The target was a winged helix-turn-helix transcriptional regulator from the Terrabacteria group.

Target sequence: MDPDRASDGWSVLADATRRAIVARLAEGPQAVGQLAAELPVSRSAVSQHLKILKDAGLVSEHAVGTRRIYRLNPTAVAALRDQLDTFWQRAMALYAS

Starting binder: MEEELRRLERMMEEAKRAKGPEAFRKAMEAFKFGTDFLFKMIEERASNPGGDDEDSEEFAKVIDKVLEIGVQVKELMEKLMKKQ

Predicted complex (target, then binder):
Amino acid sequence: MDPDRASDGWSVLADATRRAIVARLAEGPQAVGQLAAELPVSRSAVSQHLKILKDAGLVSEHAVGTRRIYRLNPTAVAALRDQLDTFWQRAMALYAS
Amino acid sequence: MEEELRRLERMMEEAKRAKGPEAFRKAMEAFKFGTDFLFKMIEERASNPGGDDEDSEEFAKVIDKVLEIGVQVKELMEKLMKKQ
């Protein structure tokens, strides 16, 4: 995993709306309309945020009839934690030198 | 549950006040505590799938705080690695 891109998992979570979307998806899969009804942003904005989250690997989508259902990618949390552990080890090595 | 959330909030505030590698270390400790708490909540919710609305709001709040801490940890690490 390349941790230095704008599309990495932690960089995309700097946005409060994307964090709110992730928090809602942690409770279960949801469609765009469901998320838009619960957040103070337009349906179009939710779709944009979901694409960013999907491209970063944090969510996945699948079709259920005519709807796209999004769910949190369970392995993404582990990847984010591993990324931070790696950065921590590198930072401590640099700081100690 | 309320006790654990209060502790998490205290740890986040301590990390914000600290500087340099201490800020990073404290943020990592908060992150580890927050993720442990989150997993505990996930296990409890799997055992009681019909939880009330108050539990759902607290769950979302904990998730948001854990994610916020994670972002803070990454930002602090990046500052340390840049070297002034």
């Amino acid at each position: 995993m390349d941790p230095d891109r704008a599309s990495d998992g932690w960089s995309v979570l700097a946005d409060a709306t994307r964090r709110a979307i992730v928090a809602r998806l942690a409770e279960g899969p949801q469609a765009v309309g469901q998320l838009a009804a619960e957040l103070p942003v337009s349906r179009s904005a939710v779709s944009q945020h979901l694409k960013i989250l999907k491209d970063a690997g944090l969510v996945s989508e699948h079709a259920v009839g005519t709807r796209r259902i999004y769910r949190l990618n369970p392995t993404a949390v582990a990847a984010l934690r591993d990324q931070l552990d790696t950065f921590w080890q590198r930072a401590m090595a640099l700081y100690a030198s | 549950m309320e006790e654990e959330l209060r502790r998490l909030e205290r740890m986040m505030e301590e990390a914000k006040r600290a500087k340099g590698p201490e800020a990073f270390r404290k943020a990592m400790e908060a992150f580890k505590f927050g993720t442990d708490f989150l997993f505990k909540m996930i296990e409890e919710r799997a055992s009681n799938p019909g939880g009330d609305d108050e539990d759902s709001e607290e769950f979302a709040k904990v998730i948001d705080k854990v994610l916020e801490i994670g972002v803070q940890v990454k930002e602090l690490m990046e500052k340390l690695m840049k070297k002034q």

Every structure and every effect on binding described here was predicted by computation, not measured.

Round 1 made the mutation E68L in the binder's third helix, and the modelled interface improved. The starting design could not be placed reliably on the target, whereas the variant settled with Leu68 against the target's Arg19. Leucine may have suited the hydrocarbon stretch of that arginine's side chain. This variant became the reference, the best design so far and the basis for further mutations.

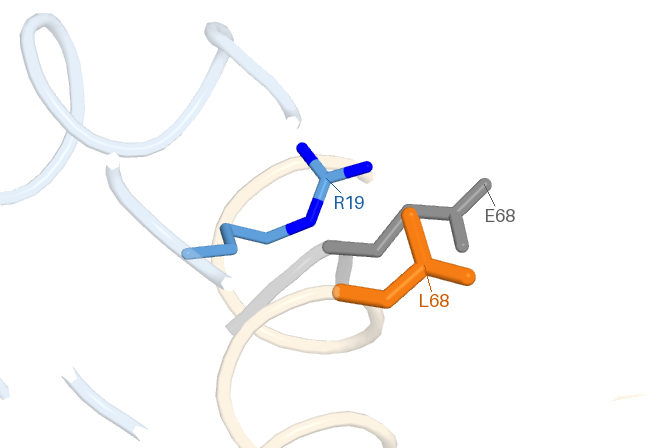
E68L beside target Arg19, with the old side chain in gray, the new one in orange and the target's residues in blue. Each close-up shows one of several predicted models, with close polar atoms joined by dashes; the text goes by what most predictions agree on, which may be fewer bonds.

Round 2 combined F24H, L38A and V66P, and came out behind in the prediction. None of the original residues had consistently touched the target, yet the variant lost its reliable placement. Proline may have disrupted helix 3, or the other mutations may have loosened the packing of helix 2. All were discarded.

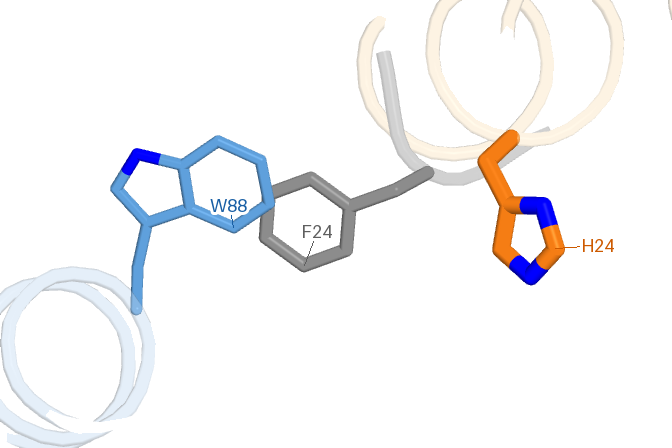
F24H near target Trp88, with the variant superimposed on the reference pose.

In round 3, F31Y left the modelled interaction essentially unchanged and was not kept. Either ring, projecting from helix 2, rested on the target's Leu84, so the added hydroxyl apparently offered little.

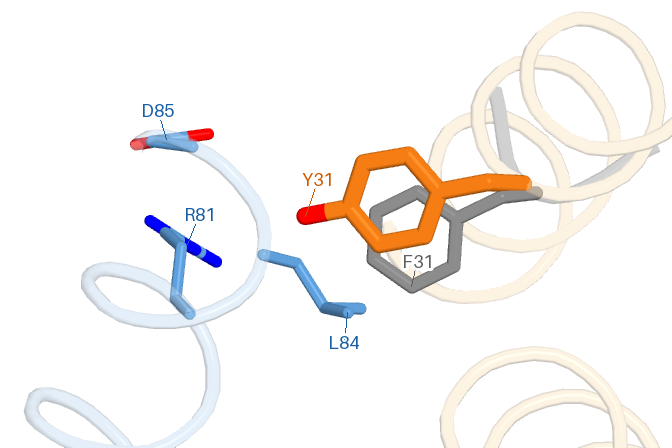
F31Y with target Arg81, Leu84 and Asp85, the old binder superimposed on the new pose.

Round 4 tried M81H, late in helix 3, and the prediction was about level. Methionine had lain against the target's Phe87, while histidine found no lasting partner. That contact seemed dispensable at this stage, though Met81 stayed.

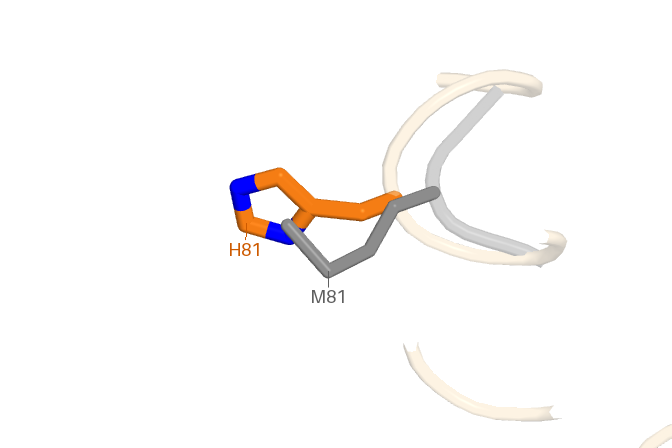
M81H, with the old binder superimposed on the new pose and no target residue near enough to draw.

F59Y, in round 5, made little difference to the modelled interface. In helix 3, phenylalanine's contact with the target's Ala26 gave way to a tyrosine that only grazed neighbouring Glu27. The reference stood.

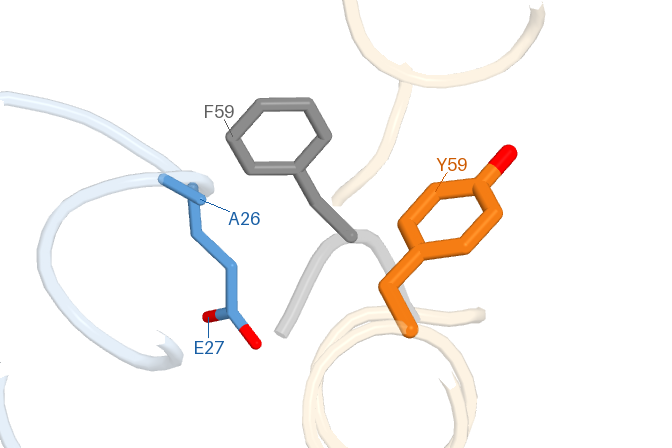
F59Y beside target Ala26 and Glu27.

Round 6 introduced K74R in helix 3 and roughly tied in the prediction. Both positive side chains formed a salt bridge with the target's Asp8 and leaned on its Trp10. Arginine also reached target Leu84, to no evident benefit, and lysine was retained.

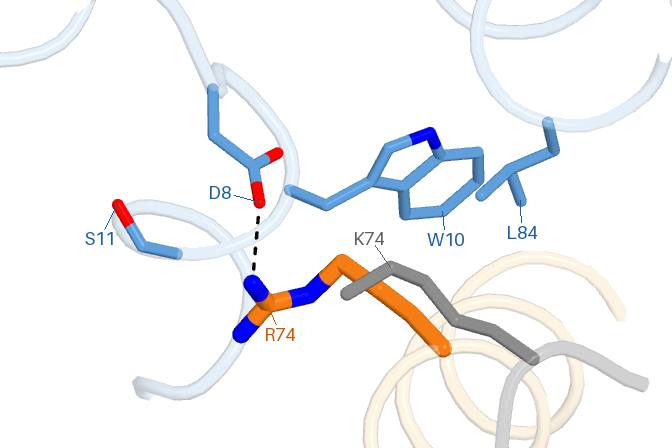
K74R among target Asp8, Trp10, Ser11 and Leu84.

With T35S, F59P and E78W in round 7, the modelled interaction held about steady. Binder position 35 still lacked a regular partner, position 59 traded target Ala26 for a faint touch on Glu27, and position 78 lost target Phe87. Meanwhile the binder's Met28, Ile42 and Arg45 gained contacts with the target's Leu84, Val77 and Glu27, respectively, perhaps offsetting those losses. Nothing was carried forward.

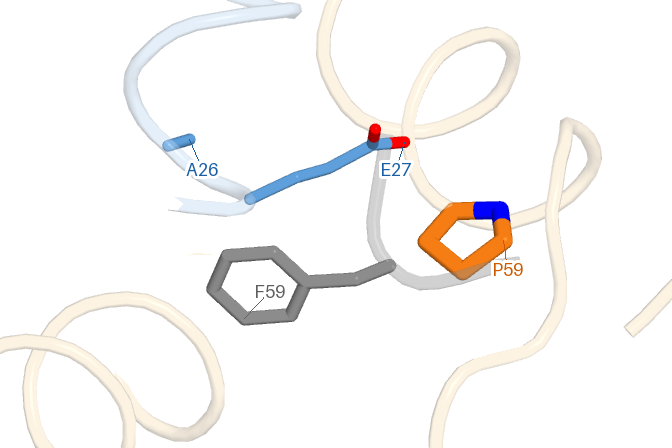
F59P beside target Ala26 and Glu27.

Round 8 paired F24Y with M28S in helix 2, and the prediction hardly moved. Tyr24 met the target's Trp88, where phenylalanine had made no consistent contact, while position 28 went from brushing target Leu84 to brushing Trp88. The pair was not adopted.

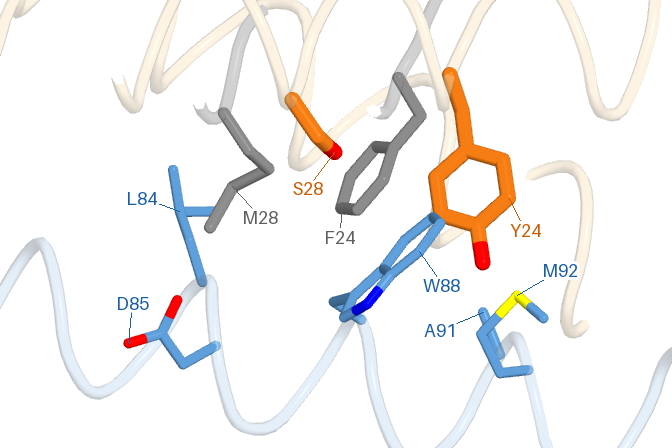
F24Y and M28S with target Leu84, Asp85, Trp88, Ala91 and Met92.

Round 9 placed Q84T at the binder's C-terminus, leaving the modelled interface much as it was. Both residues only skimmed the target's Leu94, so there was probably little to gain or lose. Gln84 remained.

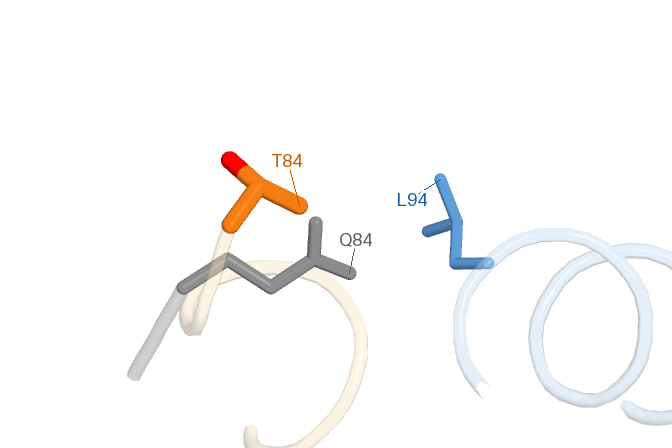
Q84T near target Leu94, with the old binder superimposed on the new pose.

Round 10 brought together M28K, S56K and D64E, and the modelled interaction got stronger. Lys28 lay against the target's Trp88, replacing methionine's marginal touch on Leu84. In helix 3, Lys56 made fuller contact with target Glu27 than serine had, while position 64 exchanged a salt bridge to target Arg19 for contact with Ala20. Lysine's long chain can cover an aromatic face and its charge complements glutamate, but no single mutation could be credited. All three entered the reference.

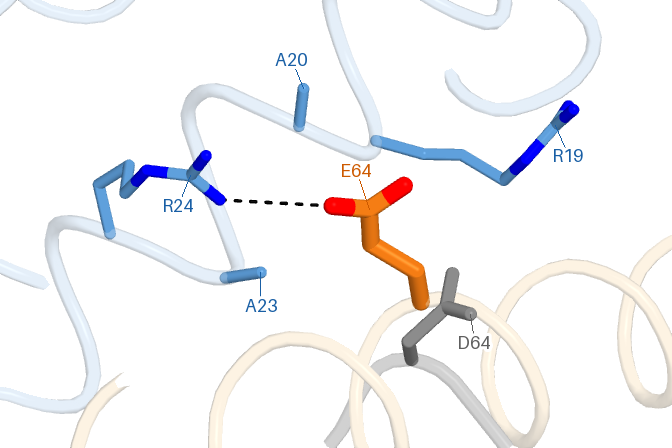
D64E with target Arg19, Ala20, Ala23 and Arg24.

In round 11, V71R made the modelled interface deteriorate sharply. Val71, in helix 3, had nestled among the target's Trp10, Leu13 and Ala14; with arginine, no dependable arrangement of the complex emerged. This nonpolar patch probably could not accommodate a long, charged side chain. Valine was kept.

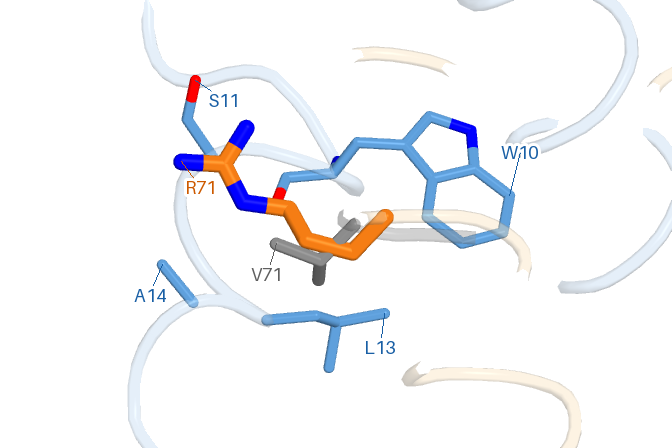
V71R among target Trp10, Ser11, Leu13 and Ala14.

Round 12 tested F24M, which came out ahead in the prediction. By now the binder's Phe24 contacted the target's Trp88, Ala91 and Tyr95, and methionine instead met Trp88, Ala91 and Met92. Elsewhere, binder Ala60 gained target Arg24, and binder Met77 gained target Leu84. A flexible hydrophobic chain may have let the helices seat better than a rigid ring did. Met24 joined the reference.

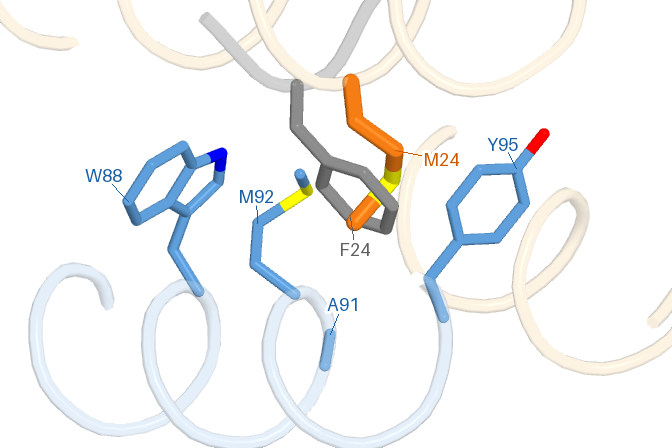
F24M with target Trp88, Ala91, Met92 and Tyr95.

A60I followed in round 13, and the modelled interface improved. From helix 3, isoleucine preserved alanine's contacts with the target's Ala23 and Arg24 and extended to Glu27, plausibly filling spare room along that helix. Binder Glu64 also picked up target Arg19, although binder Thr35 lost target Arg81. The mutation was carried forward.

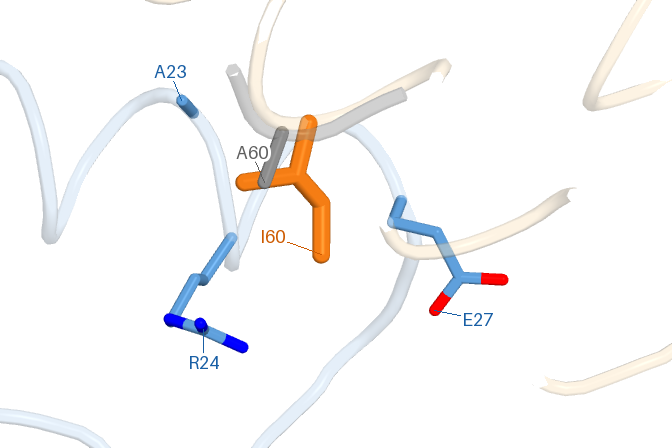
A60I beside target Ala23, Arg24 and Glu27.

Round 14 made G50A and G51S in the loop between helices 2 and 3, and the modelled interaction strengthened. Neither glycine had engaged the target consistently; afterwards Ala50 just grazed target Glu27 and Ser51 remained free. Such sparse contact hardly explained the gain, which may have come from a less flexible loop. Both mutations were kept.

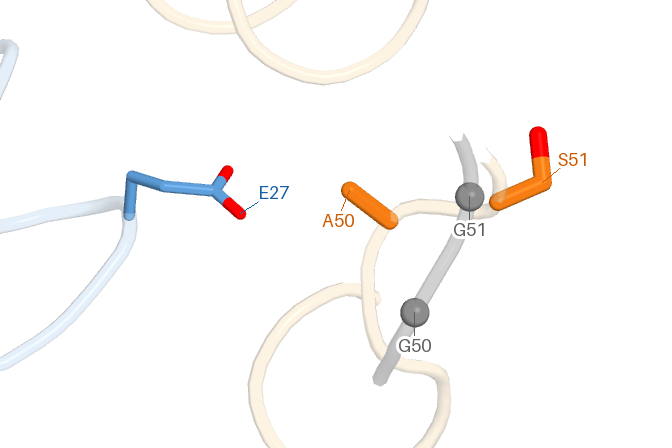
G50A and G51S near target Glu27.

Round 15 combined P21L and T35L in helix 2 and came out far behind in the prediction. Leu21 kept proline's contact with the target's Tyr95 and added Met92, which the binder's Met24 lost. Position 35 touched target Arg81 both before and after. These modest shifts did not account for so large a drop. Proline may have suited the start of the helix, or leucine may have crowded Arg81. The pair was rejected.

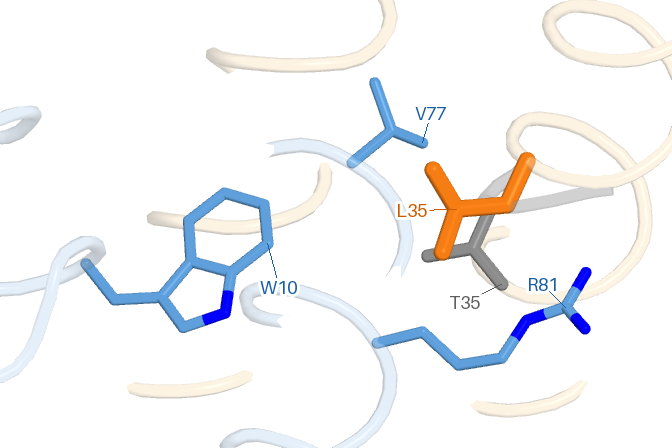
T35L with target Trp10, Val77 and Arg81.

Round 16 applied P21L, T35L and Q84H to the same reference, and the modelled interaction got weaker. The leucines made the same contacts as in round 15. His84 kept glutamine's contact with the target's Tyr95 and added hydrogen bonding to the backbone of Leu94 and Tyr95. However, binder Met24 lost target Tyr95, binder Ile42 lost target Ala26, and binder Asp36 lost its salt bridge to target Arg81. The setback was smaller than with the leucines alone, suggesting that histidine partly compensated, but the reference stood.

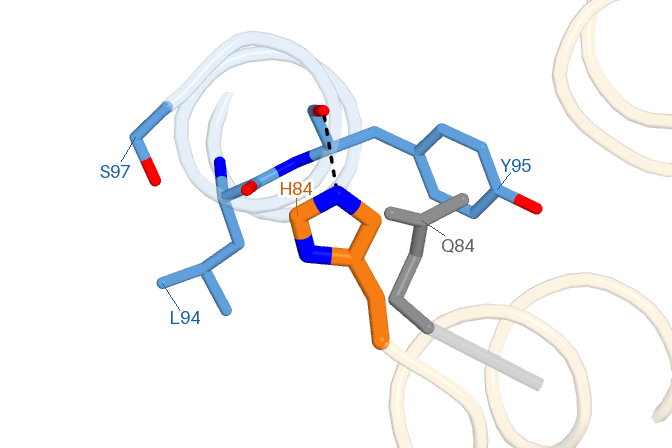
Q84H beside target Leu94, Tyr95 and Ser97.

In round 17, E64D restored the original aspartate and finished about even in the prediction. Glutamate's contacts with the target's Arg19 and Ala20 were replaced by a salt bridge to Arg19. Either acid appeared to serve, hinting that the gain in round 10 owed more to one or both lysines. Glu64 stayed.

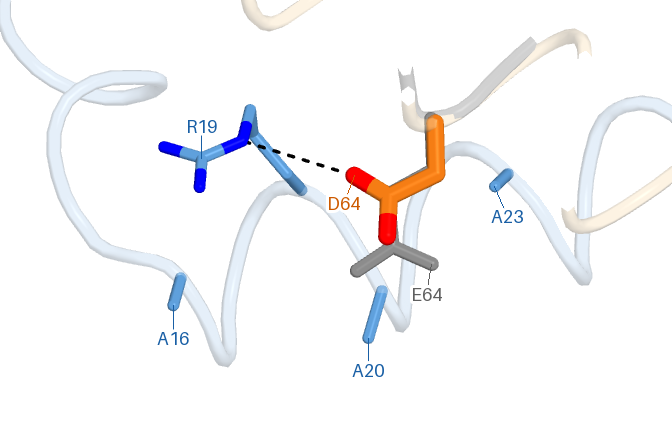
E64D with target Ala16, Arg19, Ala20 and Ala23.

Round 18 introduced R45V, I63Q and L67M, and the modelled interface deteriorated severely. In the reference, Arg45 had formed a salt bridge with the target's Glu27, Ile63 had covered its Ala23, and Leu67 had rested on its Arg19 and Val22. The variant could no longer be positioned with confidence. Losing the charge pair, putting a polar group on a nonpolar surface or reshaping the leucine contact could each have contributed. None of these mutations was kept.

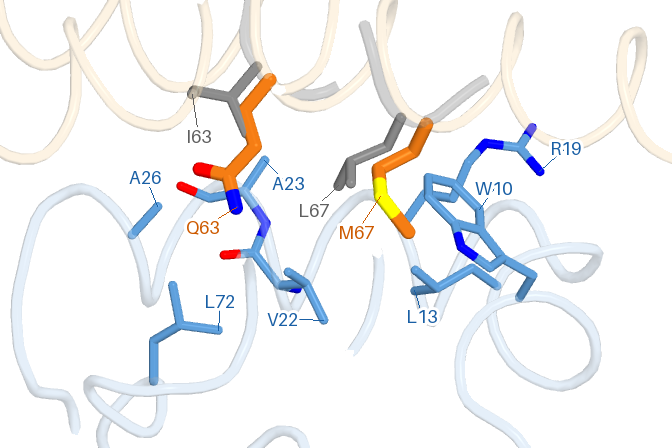
L67M and I63Q with target Trp10, Leu13, Arg19, Val22, Ala23, Ala26 and Leu72, the variant superimposed on the reference pose.

The best design was therefore the reference from round 14, which came out far ahead of the start in the prediction and had a confidently modelled interface. It carried F24M, M28K, G50A, G51S, S56K, A60I, D64E and E68L.

Final binder: MEEELRRLERMMEEAKRAKGPEAMRKAKEAFKFGTDFLFKMIEERASNPASDDEDKEEFIKVIEKVLLIGVQVKELMEKLMKKQ

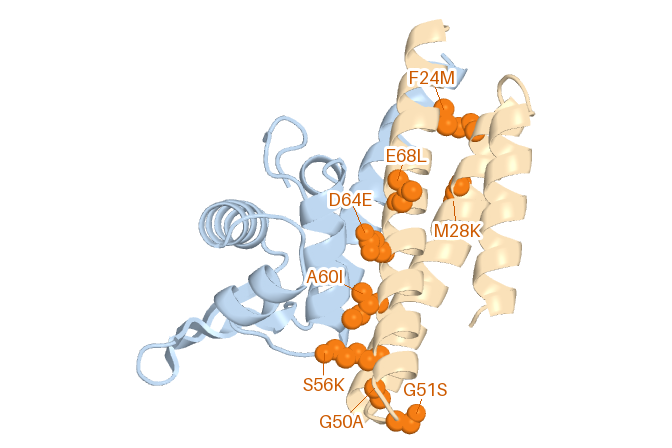
The final complex, with the target in pale blue, the binder in pale orange and side chains that differ from the start as orange spheres.

For this target, the predictions favored a hydrophobic stripe along binder helix 3: Ile60 and Ile63 over the target's Ala23, Leu67 and Leu68 against its Arg19, and compact Val71 among its Trp10, Leu13 and Ala14. Single mutations supported the choices at positions 60, 68 and 71. On helix 2, they favored flexible, nonpolar Met24 against the target surface from Trp88 to Tyr95. Lysines at binder positions 28 and 56, and replacements for the loop glycines at 50 and 51, were favored as parts of combinations.

Complementary charges bordered these contacts, with the binder's Asp36, Arg45, Glu57 and Lys74 pairing with the target's Arg81, Glu27, Arg24 and Asp8, respectively. Either acid served at binder position 64, and either lysine or arginine at 74. The predictions argued most directly against a long, charged residue at 71. They also disfavored three combinations whose members were never tested alone: P21L with T35L, F24H with L38A and V66P, and R45V with I63Q and L67M.